The target was the carboxypeptidase regulatory-like domain-containing protein from Escherichia coli.

Target sequence: MSVVVSGTLKTPDGAVVSGAHITLTALTVSPDALSGTSASAVTTASGYYGMTMEPGEYAVSVSVKGKNSVYGRIRIEGTESSVTLNMLLRRSLVEVSIP

Starting nanobody, numbered sequentially along the chain: QVQLQESGGGLVQAGGSLRLSCAASGSISSFDDLDWDRQAPGKQRELVATISSDDIPRYADSVKGRFTISRDNAKNTVYLQMNSLKPEDTAVYYCNAFRRVGRYDEEDYWGQGTQVTVSS

In silico complex, binder last:
Amino acid sequence: MSVVVSGTLKTPDGAVVSGAHITLTALTVSPDALSGTSASAVTTASGYYGMTMEPGEYAVSVSVKGKNSVYGRIRIEGTESSVTLNMLLRRSLVEVSIP
Amino acid sequence: QVQLQESGGGLVQAGGSLRLSCAASGSISSFDDLDWDRQAPGKQRELVATISSDDIPRYADSVKGRFTISRDNAKNTVYLQMNSLKPEDTAVYYCNAFRRVGRYDEEDYWGQGTQVTVSS
């Protein structure tokens, strides 16, 4: 049920972002989550991050050298085998769906 | 390697429309997502629209109902139709092609951007 969220944090120019603190703060508690706790990771020198998450909705924030940015909300379904933060952020956009 | 080149930007009055194009040097059908991002001066780049390999478009709340992303795989081109433009839409718009490679790695290719300026 838990999901590994991992990947590489980069600027749009392709440069890796090392030492960034990524924090996922729970917005709701799913039936499979024991608490609304947050999880965080610090990107490596190569920009890599990884964290294990329970299903739920999370606010995404990133702090680099003390500058905090809020990137949006994501949803983790719990059925993903592994997923990157960038994939989750894309999936969080408003879908144009047909009823 | 895939190279992306945006076109179609320019100066437009508020309420007007623009259509951006992103020409790819190779096949776009293998990417998981094709995106339009924008970056205004002094602000962070934001994802405004994405279209999945299954042709499901998604939009940021700030542009929903005004912008339409589409693609033509035969022409290796991604489009962004922008209607009802507002001064706050002023930014450099970037095309991005994204795919997952392996378990932990991602590839993404970015264009150099096209300026959109919306005057009041």

All structures and outcomes described here were computed, and none was measured.

## Mutant 1: D33Y

D33Y, in the binder's CDR1, gave a predicted gain. The starting design, with Asp33, had no reliable modelled placement on the target, whereas Tyr33 lay against the target's helical residues Met87 and Arg90. An aromatic ring can cover methionine and the aliphatic stem of arginine as a short carboxylate cannot, which probably helped seat the nanobody. This mutant became the running best.

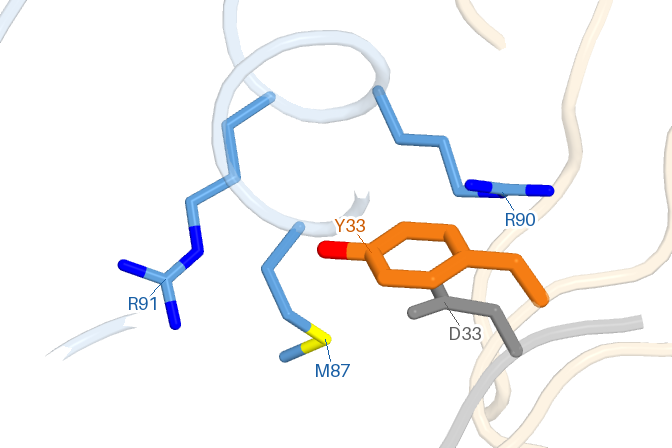
D33Y beside target Met87, Arg90 and Arg91, with the old side chain gray, the new one orange and target residues blue. Throughout, dashed lines are the polar contacts of just the one model drawn; the description keeps to bonds found in a majority of the models.

## Mutant 2: T50I + I56L + Y59F + R103K

Predicted binding was weaker with T50I + I56L + Y59F + R103K. In the running best, CDR2 followed a target loop: Thr50 grazed Arg90 and Leu93, Ile56 touched Glu95, and Tyr59 covered Val96 while forming a backbone hydrogen bond with Val94. Arg103, in CDR3, only brushed the target. The mutant could not be placed with confidence, leaving the cause unclear.

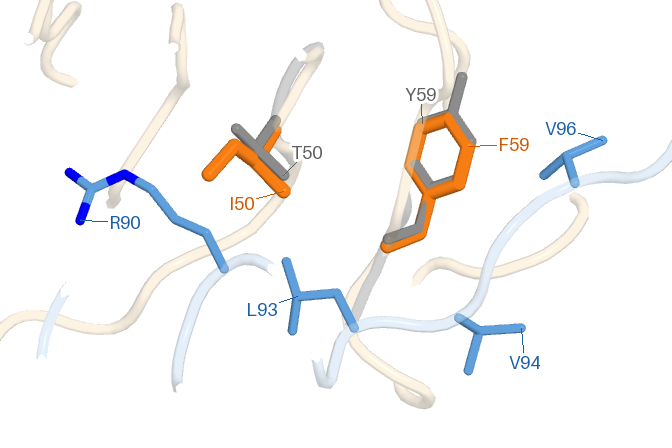
Y59F and T50I laid onto the earlier design's pose, near target Arg90, Leu93, Val94 and Val96.

## Mutant 3: Y33V + I56V + Y59K + Y104F

Y33V + I56V + Y59K + Y104F caused a large predicted loss. No dependable pose emerged. Valine offered less surface for target Met87 and Arg90, and Lys59 brought a charge to a position that had faced nonpolar Val96. In CDR3, Tyr104 had rested on the target strand at Ser6 and Gly7, with a backbone hydrogen bond to Thr8. These effects could not be separated here.

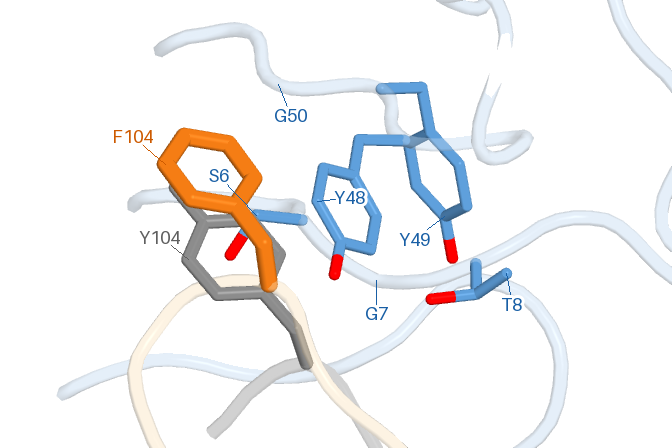
Y104F near target Ser6, Gly7, Thr8 and Tyr48.

## Mutant 4: T50W + P57K

The CDR2 mutant T50W + P57K was expected to be a weaker binder. Thr50 had lightly touched target Arg90 and Leu93, and Pro57 had skimmed Val94 through Val96. With both enlarged, the placement became uncertain. Tryptophan may have crowded the interface, or losing proline may have loosened the loop.

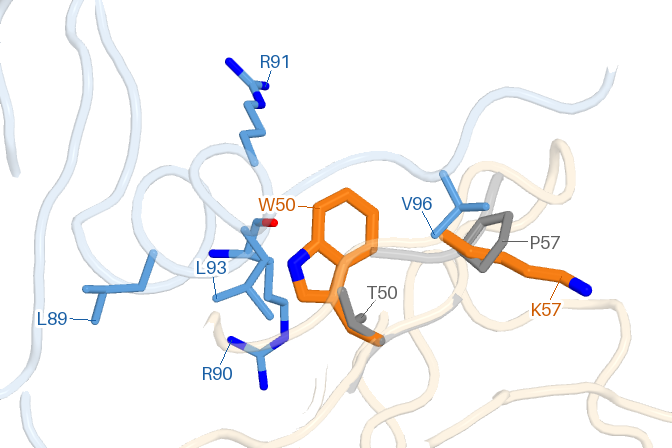
T50W and P57K laid onto the earlier design's pose, near target Leu89, Arg90, Arg91, Leu93 and Val96.

## Mutant 5: I56L + R58K

I56L + R58K left predicted binding about the same. Leu56 met target Glu95 as isoleucine had. Lys58 still lay along Leu93, Val94 and Glu95, but traded the arginine's salt bridge with Glu95 for a hydrogen bond to the Arg91 backbone. Binder Glu106 also lost its packing against target Asn86. The salt bridge appeared dispensable in this setting, and the running best was unchanged.

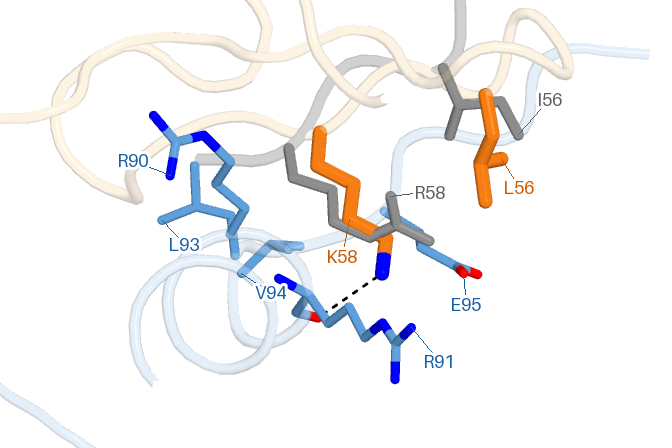
R58K and I56L beside target Arg91, Leu93, Val94 and Glu95.

## Mutant 6: Y104F

Y104F alone made little predicted difference. Phe104 contacted target Ser6 and Tyr48 instead of Ser6 and Gly7, and its backbone remained hydrogen-bonded to Thr8. Elsewhere, binder Arg58 lost its salt bridge and Glu106 its packing against target Asn86. The tyrosine hydroxyl seemed unimportant, as would suit a residue bonding through its main chain. The mutation was not kept.

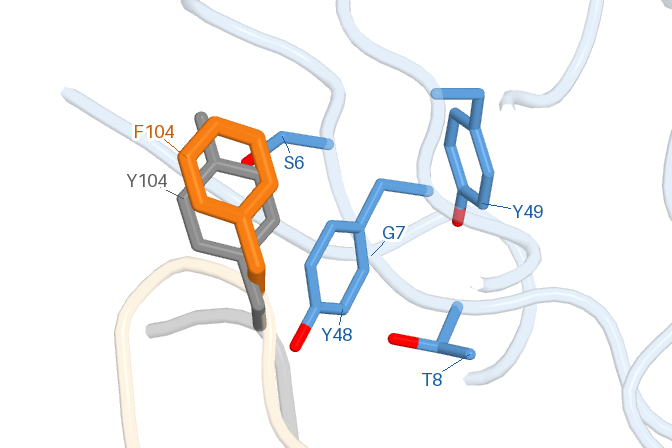
Y104F beside target Ser6, Gly7, Thr8 and Tyr48.

## Mutant 7: Y33F + Y59L + N96P + D105N

A predicted loss followed Y33F + Y59L + N96P + D105N. The mutant had no trustworthy pose. Asn96, in CDR3, had hydrogen-bonded to target Arg90, which a proline side chain cannot do, and proline also constrains the backbone. That was a plausible cause, but the residues facing target Met87 and Val96 changed too. Asp105 had made no consistent contact.

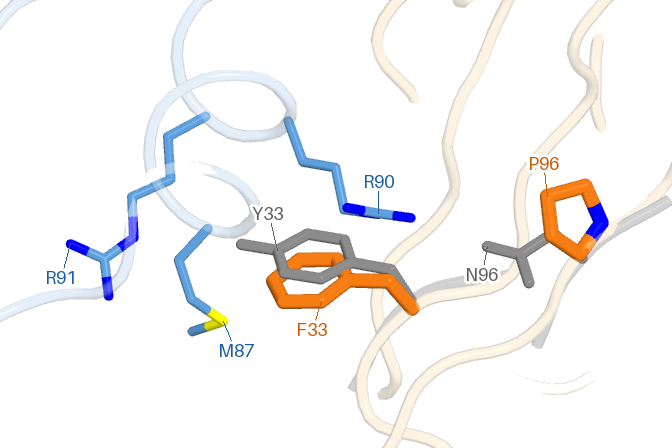
Y33F and N96P laid onto the earlier design's pose, near target Met87, Arg90 and Arg91.

## Mutant 8: E106T

The single CDR3 mutation E106T weakened predicted binding. Glu106 had nestled against target Thr84 and Asn86 and hydrogen-bonded to both. With threonine, the complex was no longer reliably modelled. The shorter, uncharged side chain probably could not reach these polar partners and replace the carboxylate's bonds.

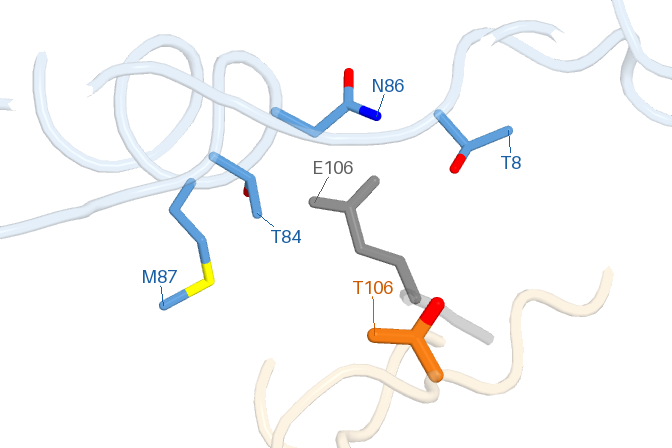
E106T laid onto the earlier design's pose, near target Thr8, Thr84, Asn86 and Met87.

## Mutant 9: Y33L + Y104F

Y33L + Y104F was expected to be a much weaker binder. Its placement was unresolved. Because Y104F alone had been neutral, the loss pointed to Y33L, at least in this combination. Leucine is hydrophobic, but lacks the flat ring and hydroxyl that tyrosine had presented to the target helix at Met87 and Arg90.

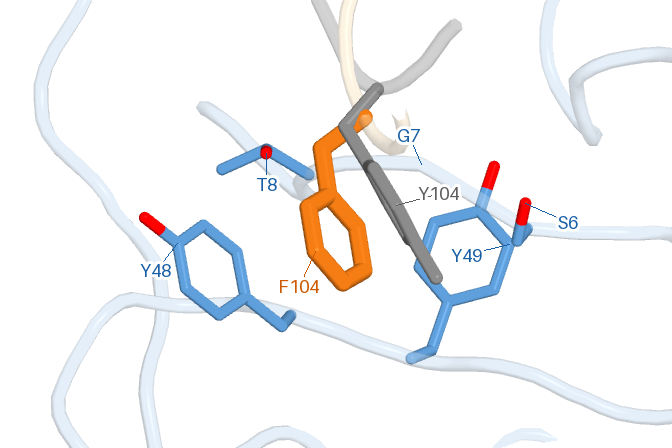
Y104F near target Ser6, Gly7, Thr8 and Tyr48.

## Mutant 10: D35Y + Y59W

Predicted binding fell sharply with D35Y + Y59W. Asp35, in CDR1, had formed a salt bridge with target Arg90. Tyrosine removed that charge and added bulk, while tryptophan enlarged the residue facing target Val96. No convincing pose remained, and crowding at either position was a possible reason.

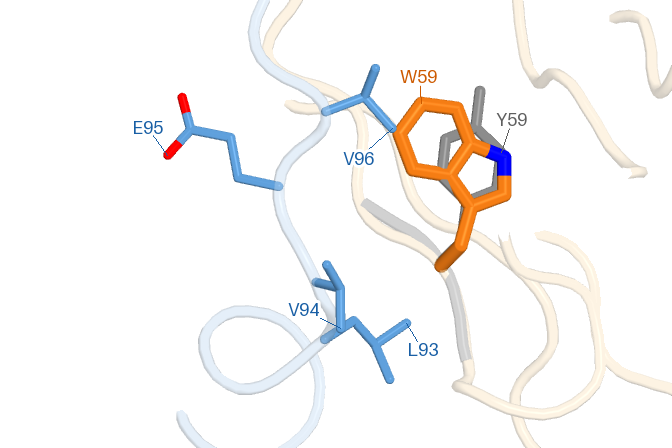
Y59W laid onto the earlier design's pose, near target Leu93, Val94, Glu95 and Val96.

## Mutant 11: Y33W + Y59F + R103P + D105Q

Y33W + Y59F + R103P + D105Q produced a large predicted loss. The model gave no secure placement. Arg103 and Asp105 had offered little direct contact, although proline could have reshaped CDR3. Tryptophan may also have fitted poorly against target Met87 and Arg90, but no mutation could be singled out.

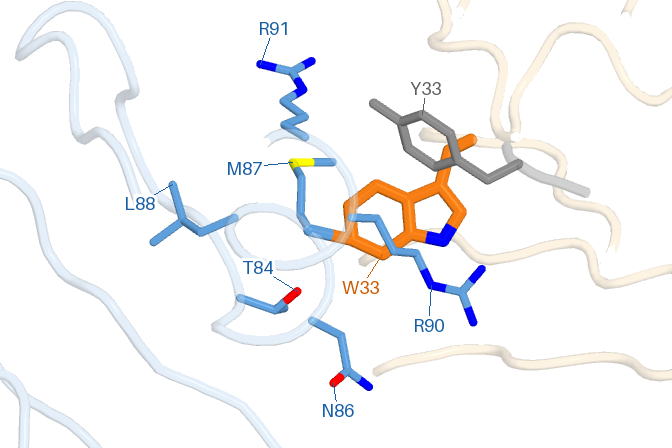
Y33W near target Asn86, Met87, Arg90 and Arg91.

## Mutant 12: Y33Q + Y59W

With Y33Q + Y59W, predicted binding was weaker. The nanobody shifted: Gln33 touched target Met87 and Arg91 but left Arg90, and the backbone of Trp59 bonded to Glu95 instead of Val94. Binder Asp37 gained a salt bridge with target Arg90, while binder Asp35, Arg45 and Ile56 lost their packing against target Arg90, Pro12 and Glu95, respectively. The new contacts apparently did not compensate for the old.

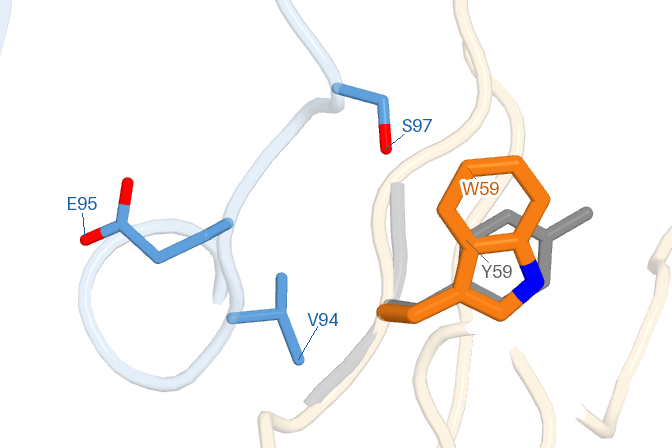
Y59W near target Val94, Glu95 and Ser97, with the old binder laid onto the new pose.

## Mutant 13: Y59V + Y104R

Y59V + Y104R was expected to be a stronger binder. Val59 preserved both the backbone bond to target Val94 and the contact with Val96, so a ring was unnecessary there. Arg104 lay across target Ser6 and Gly7, reached Tyr48 and added backbone pairing with Thr8. Its long side chain may have suited this strand surface, although Phe104 had made similar contacts without benefit, and neither mutation was tested alone. Binder Arg58 lost its salt bridge. This mutant became the running best.

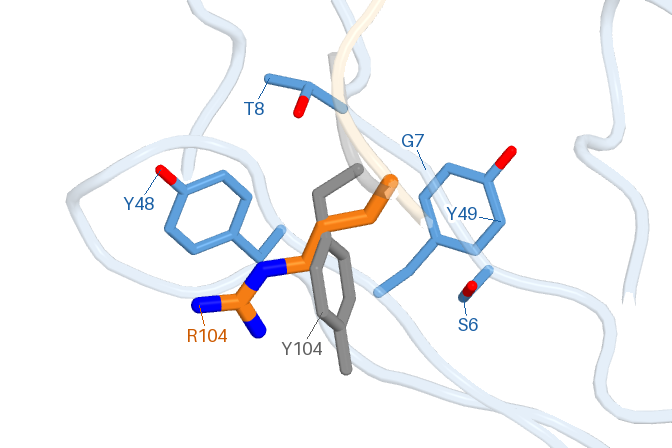
Y104R beside target Ser6, Gly7, Thr8 and Tyr48.

## Mutant 14: D35T + P57A + F98Y + R103G

D35T + P57A + F98Y + R103G brought a predicted gain. Thr35 replaced the salt bridge to target Arg90 with a hydrogen bond. In CDR3, Tyr98 retained the phenylalanine's contacts with target Asn86, Met87 and Arg90 and added a hydrogen bond to Thr84, while Gly103 gave up only glancing contacts. Ala57 kept the backbone bond to target Val96 and the contact with Ile98 that proline made in the running best.

Binder Leu47 also reached target Leu89, and Glu106 gained a bond to the Thr8 backbone while losing its packing against Asn86. The new hydroxyl at position 98 was an attractive explanation, but credit belonged to the whole set, which became the running best.

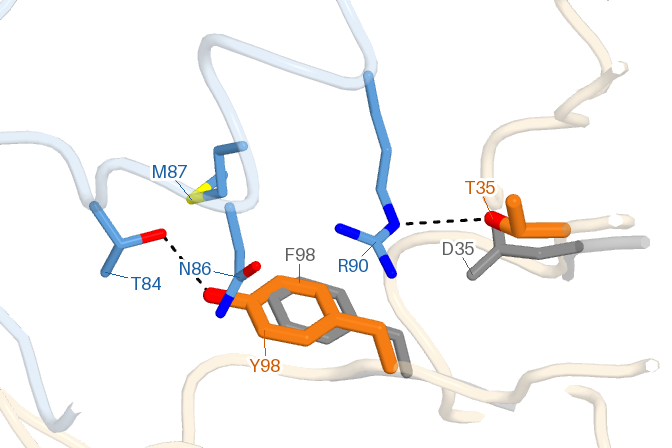
F98Y and D35T beside target Thr84, Asn86, Met87 and Arg90.

## Mutant 15: R100T

R100T, in CDR3, made predicted binding far weaker. Arg100 had stretched over target Val83, Thr84 and Met87 to hydrogen-bond with the side chain and backbone of Ser82. Threonine merely grazed Thr84 and Met87. Binder Tyr33 also lost a hydrogen bond to target Arg91, and Arg104 loosened its hold on Gly7 and Thr8. The arginine's reach thus seemed to steady the wider interface.

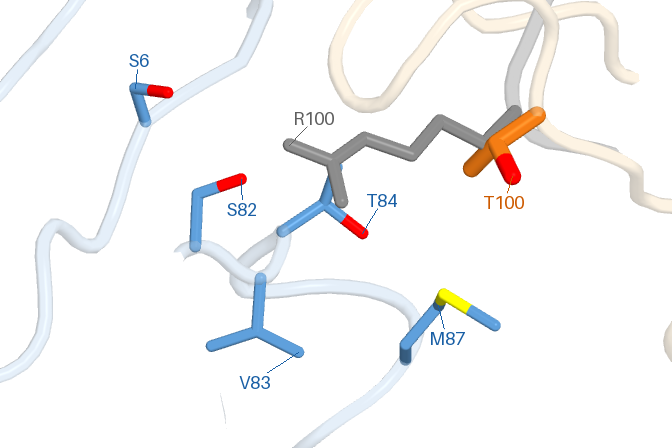
R100T near target Ser82, Val83, Thr84 and Met87.

## Mutant 16: R58K + Y98F

R58K + Y98F led to a large predicted loss. No reliable pose was obtained. Arg58 had spanned target Arg91 and Leu93 through Glu95, and Tyr98 had supplied the hydroxyl that bonded to Thr84. Since Lys58 had been tolerated in mutant 5, suspicion fell on Y98F, though the surrounding sequence had since changed.

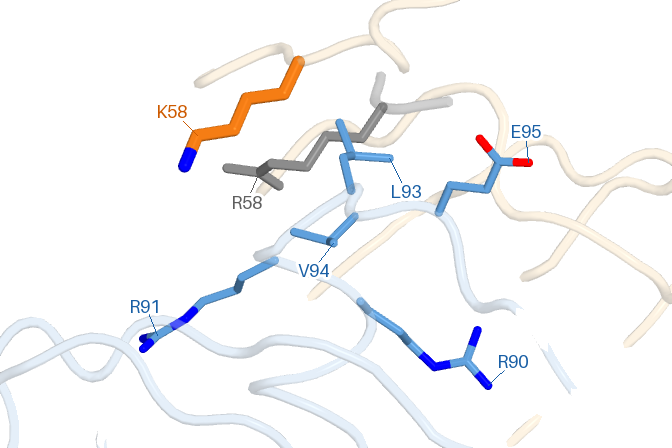
R58K near target Arg91, Leu93, Val94 and Glu95.

## Mutant 17: Y98F + R104Y

Predicted binding was much weaker for Y98F + R104Y. Phe98 stayed against the target helix but could not hydrogen-bond to Thr84. Tyr104 still touched target Ser6, Gly7 and Tyr48 and kept a backbone bond to Thr8, but lost the main-chain pairing. Binder Arg58 regained its salt bridge, while Tyr33, Arg100 and Glu106 lost interactions with target Arg91, Val83 and Thr8, respectively. Together with mutant 16, this suggested that the Tyr98 hydroxyl mattered, without isolating its effect.

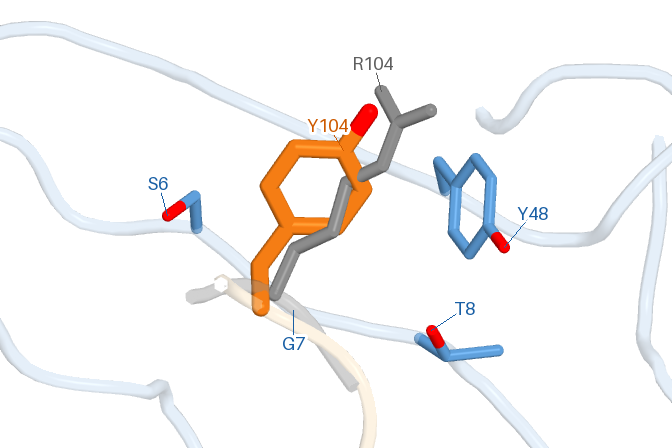
R104Y beside target Ser6, Gly7, Thr8 and Tyr48.

## What the predictions favored

The best design overall was mutant 14, carrying D33Y + D35T + P57A + Y59V + F98Y + R103G + Y104R. It was expected to be a far stronger binder than the starting nanobody, and its interface was modelled with moderate confidence.

Final sequence: QVQLQESGGGLVQAGGSLRLSCAASGSISSFDYLTWDRQAPGKQRELVATISSDDIARVADSVKGRFTISRDNAKNTVYLQMNSLKPEDTAVYYCNAYRRVGGRDEEDYWGQGTQVTVSS

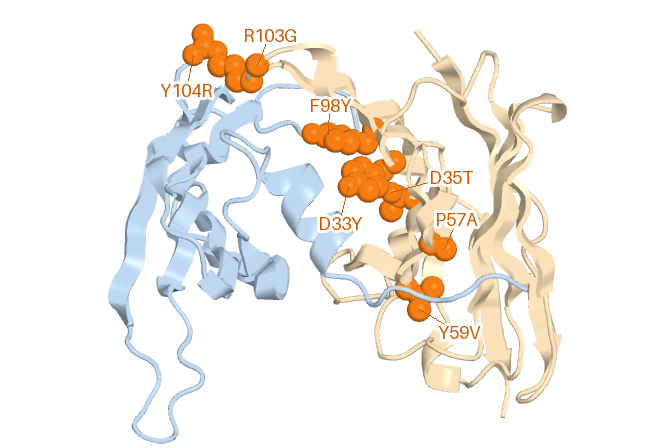
The final complex, with the target pale blue, the binder pale orange and side chains that differ from the start shown as orange spheres.

At the target helix around Met87 and Arg90, the predictions favored tyrosines at binder positions 33 and 98, whose rings covered the surface while their polar groups bonded to Arg91 and Thr84. Small polar residues, Thr35 and Asn96, met Arg90 without any need for a negative charge at position 35.

Around target Ser82 through Asn86, they favored long polar side chains, Arg100 and Glu106, each supported by a single mutation. Along the target strand at Ser6 through Thr8, the favored design used Arg104 with backbone pairing. Along the loop from Val94 to Ile98, compact Ala57 and Val59 sufficed, bonding through their main chains on either side of Arg58.

The predictions argued most clearly against shortening Arg100 or Glu106 to threonine. On evidence from combined mutations, they also disfavored replacing Tyr33, removing the Tyr98 hydroxyl, placing proline at position 96, and adding large rings at positions 35 or 50 or tryptophan at 59.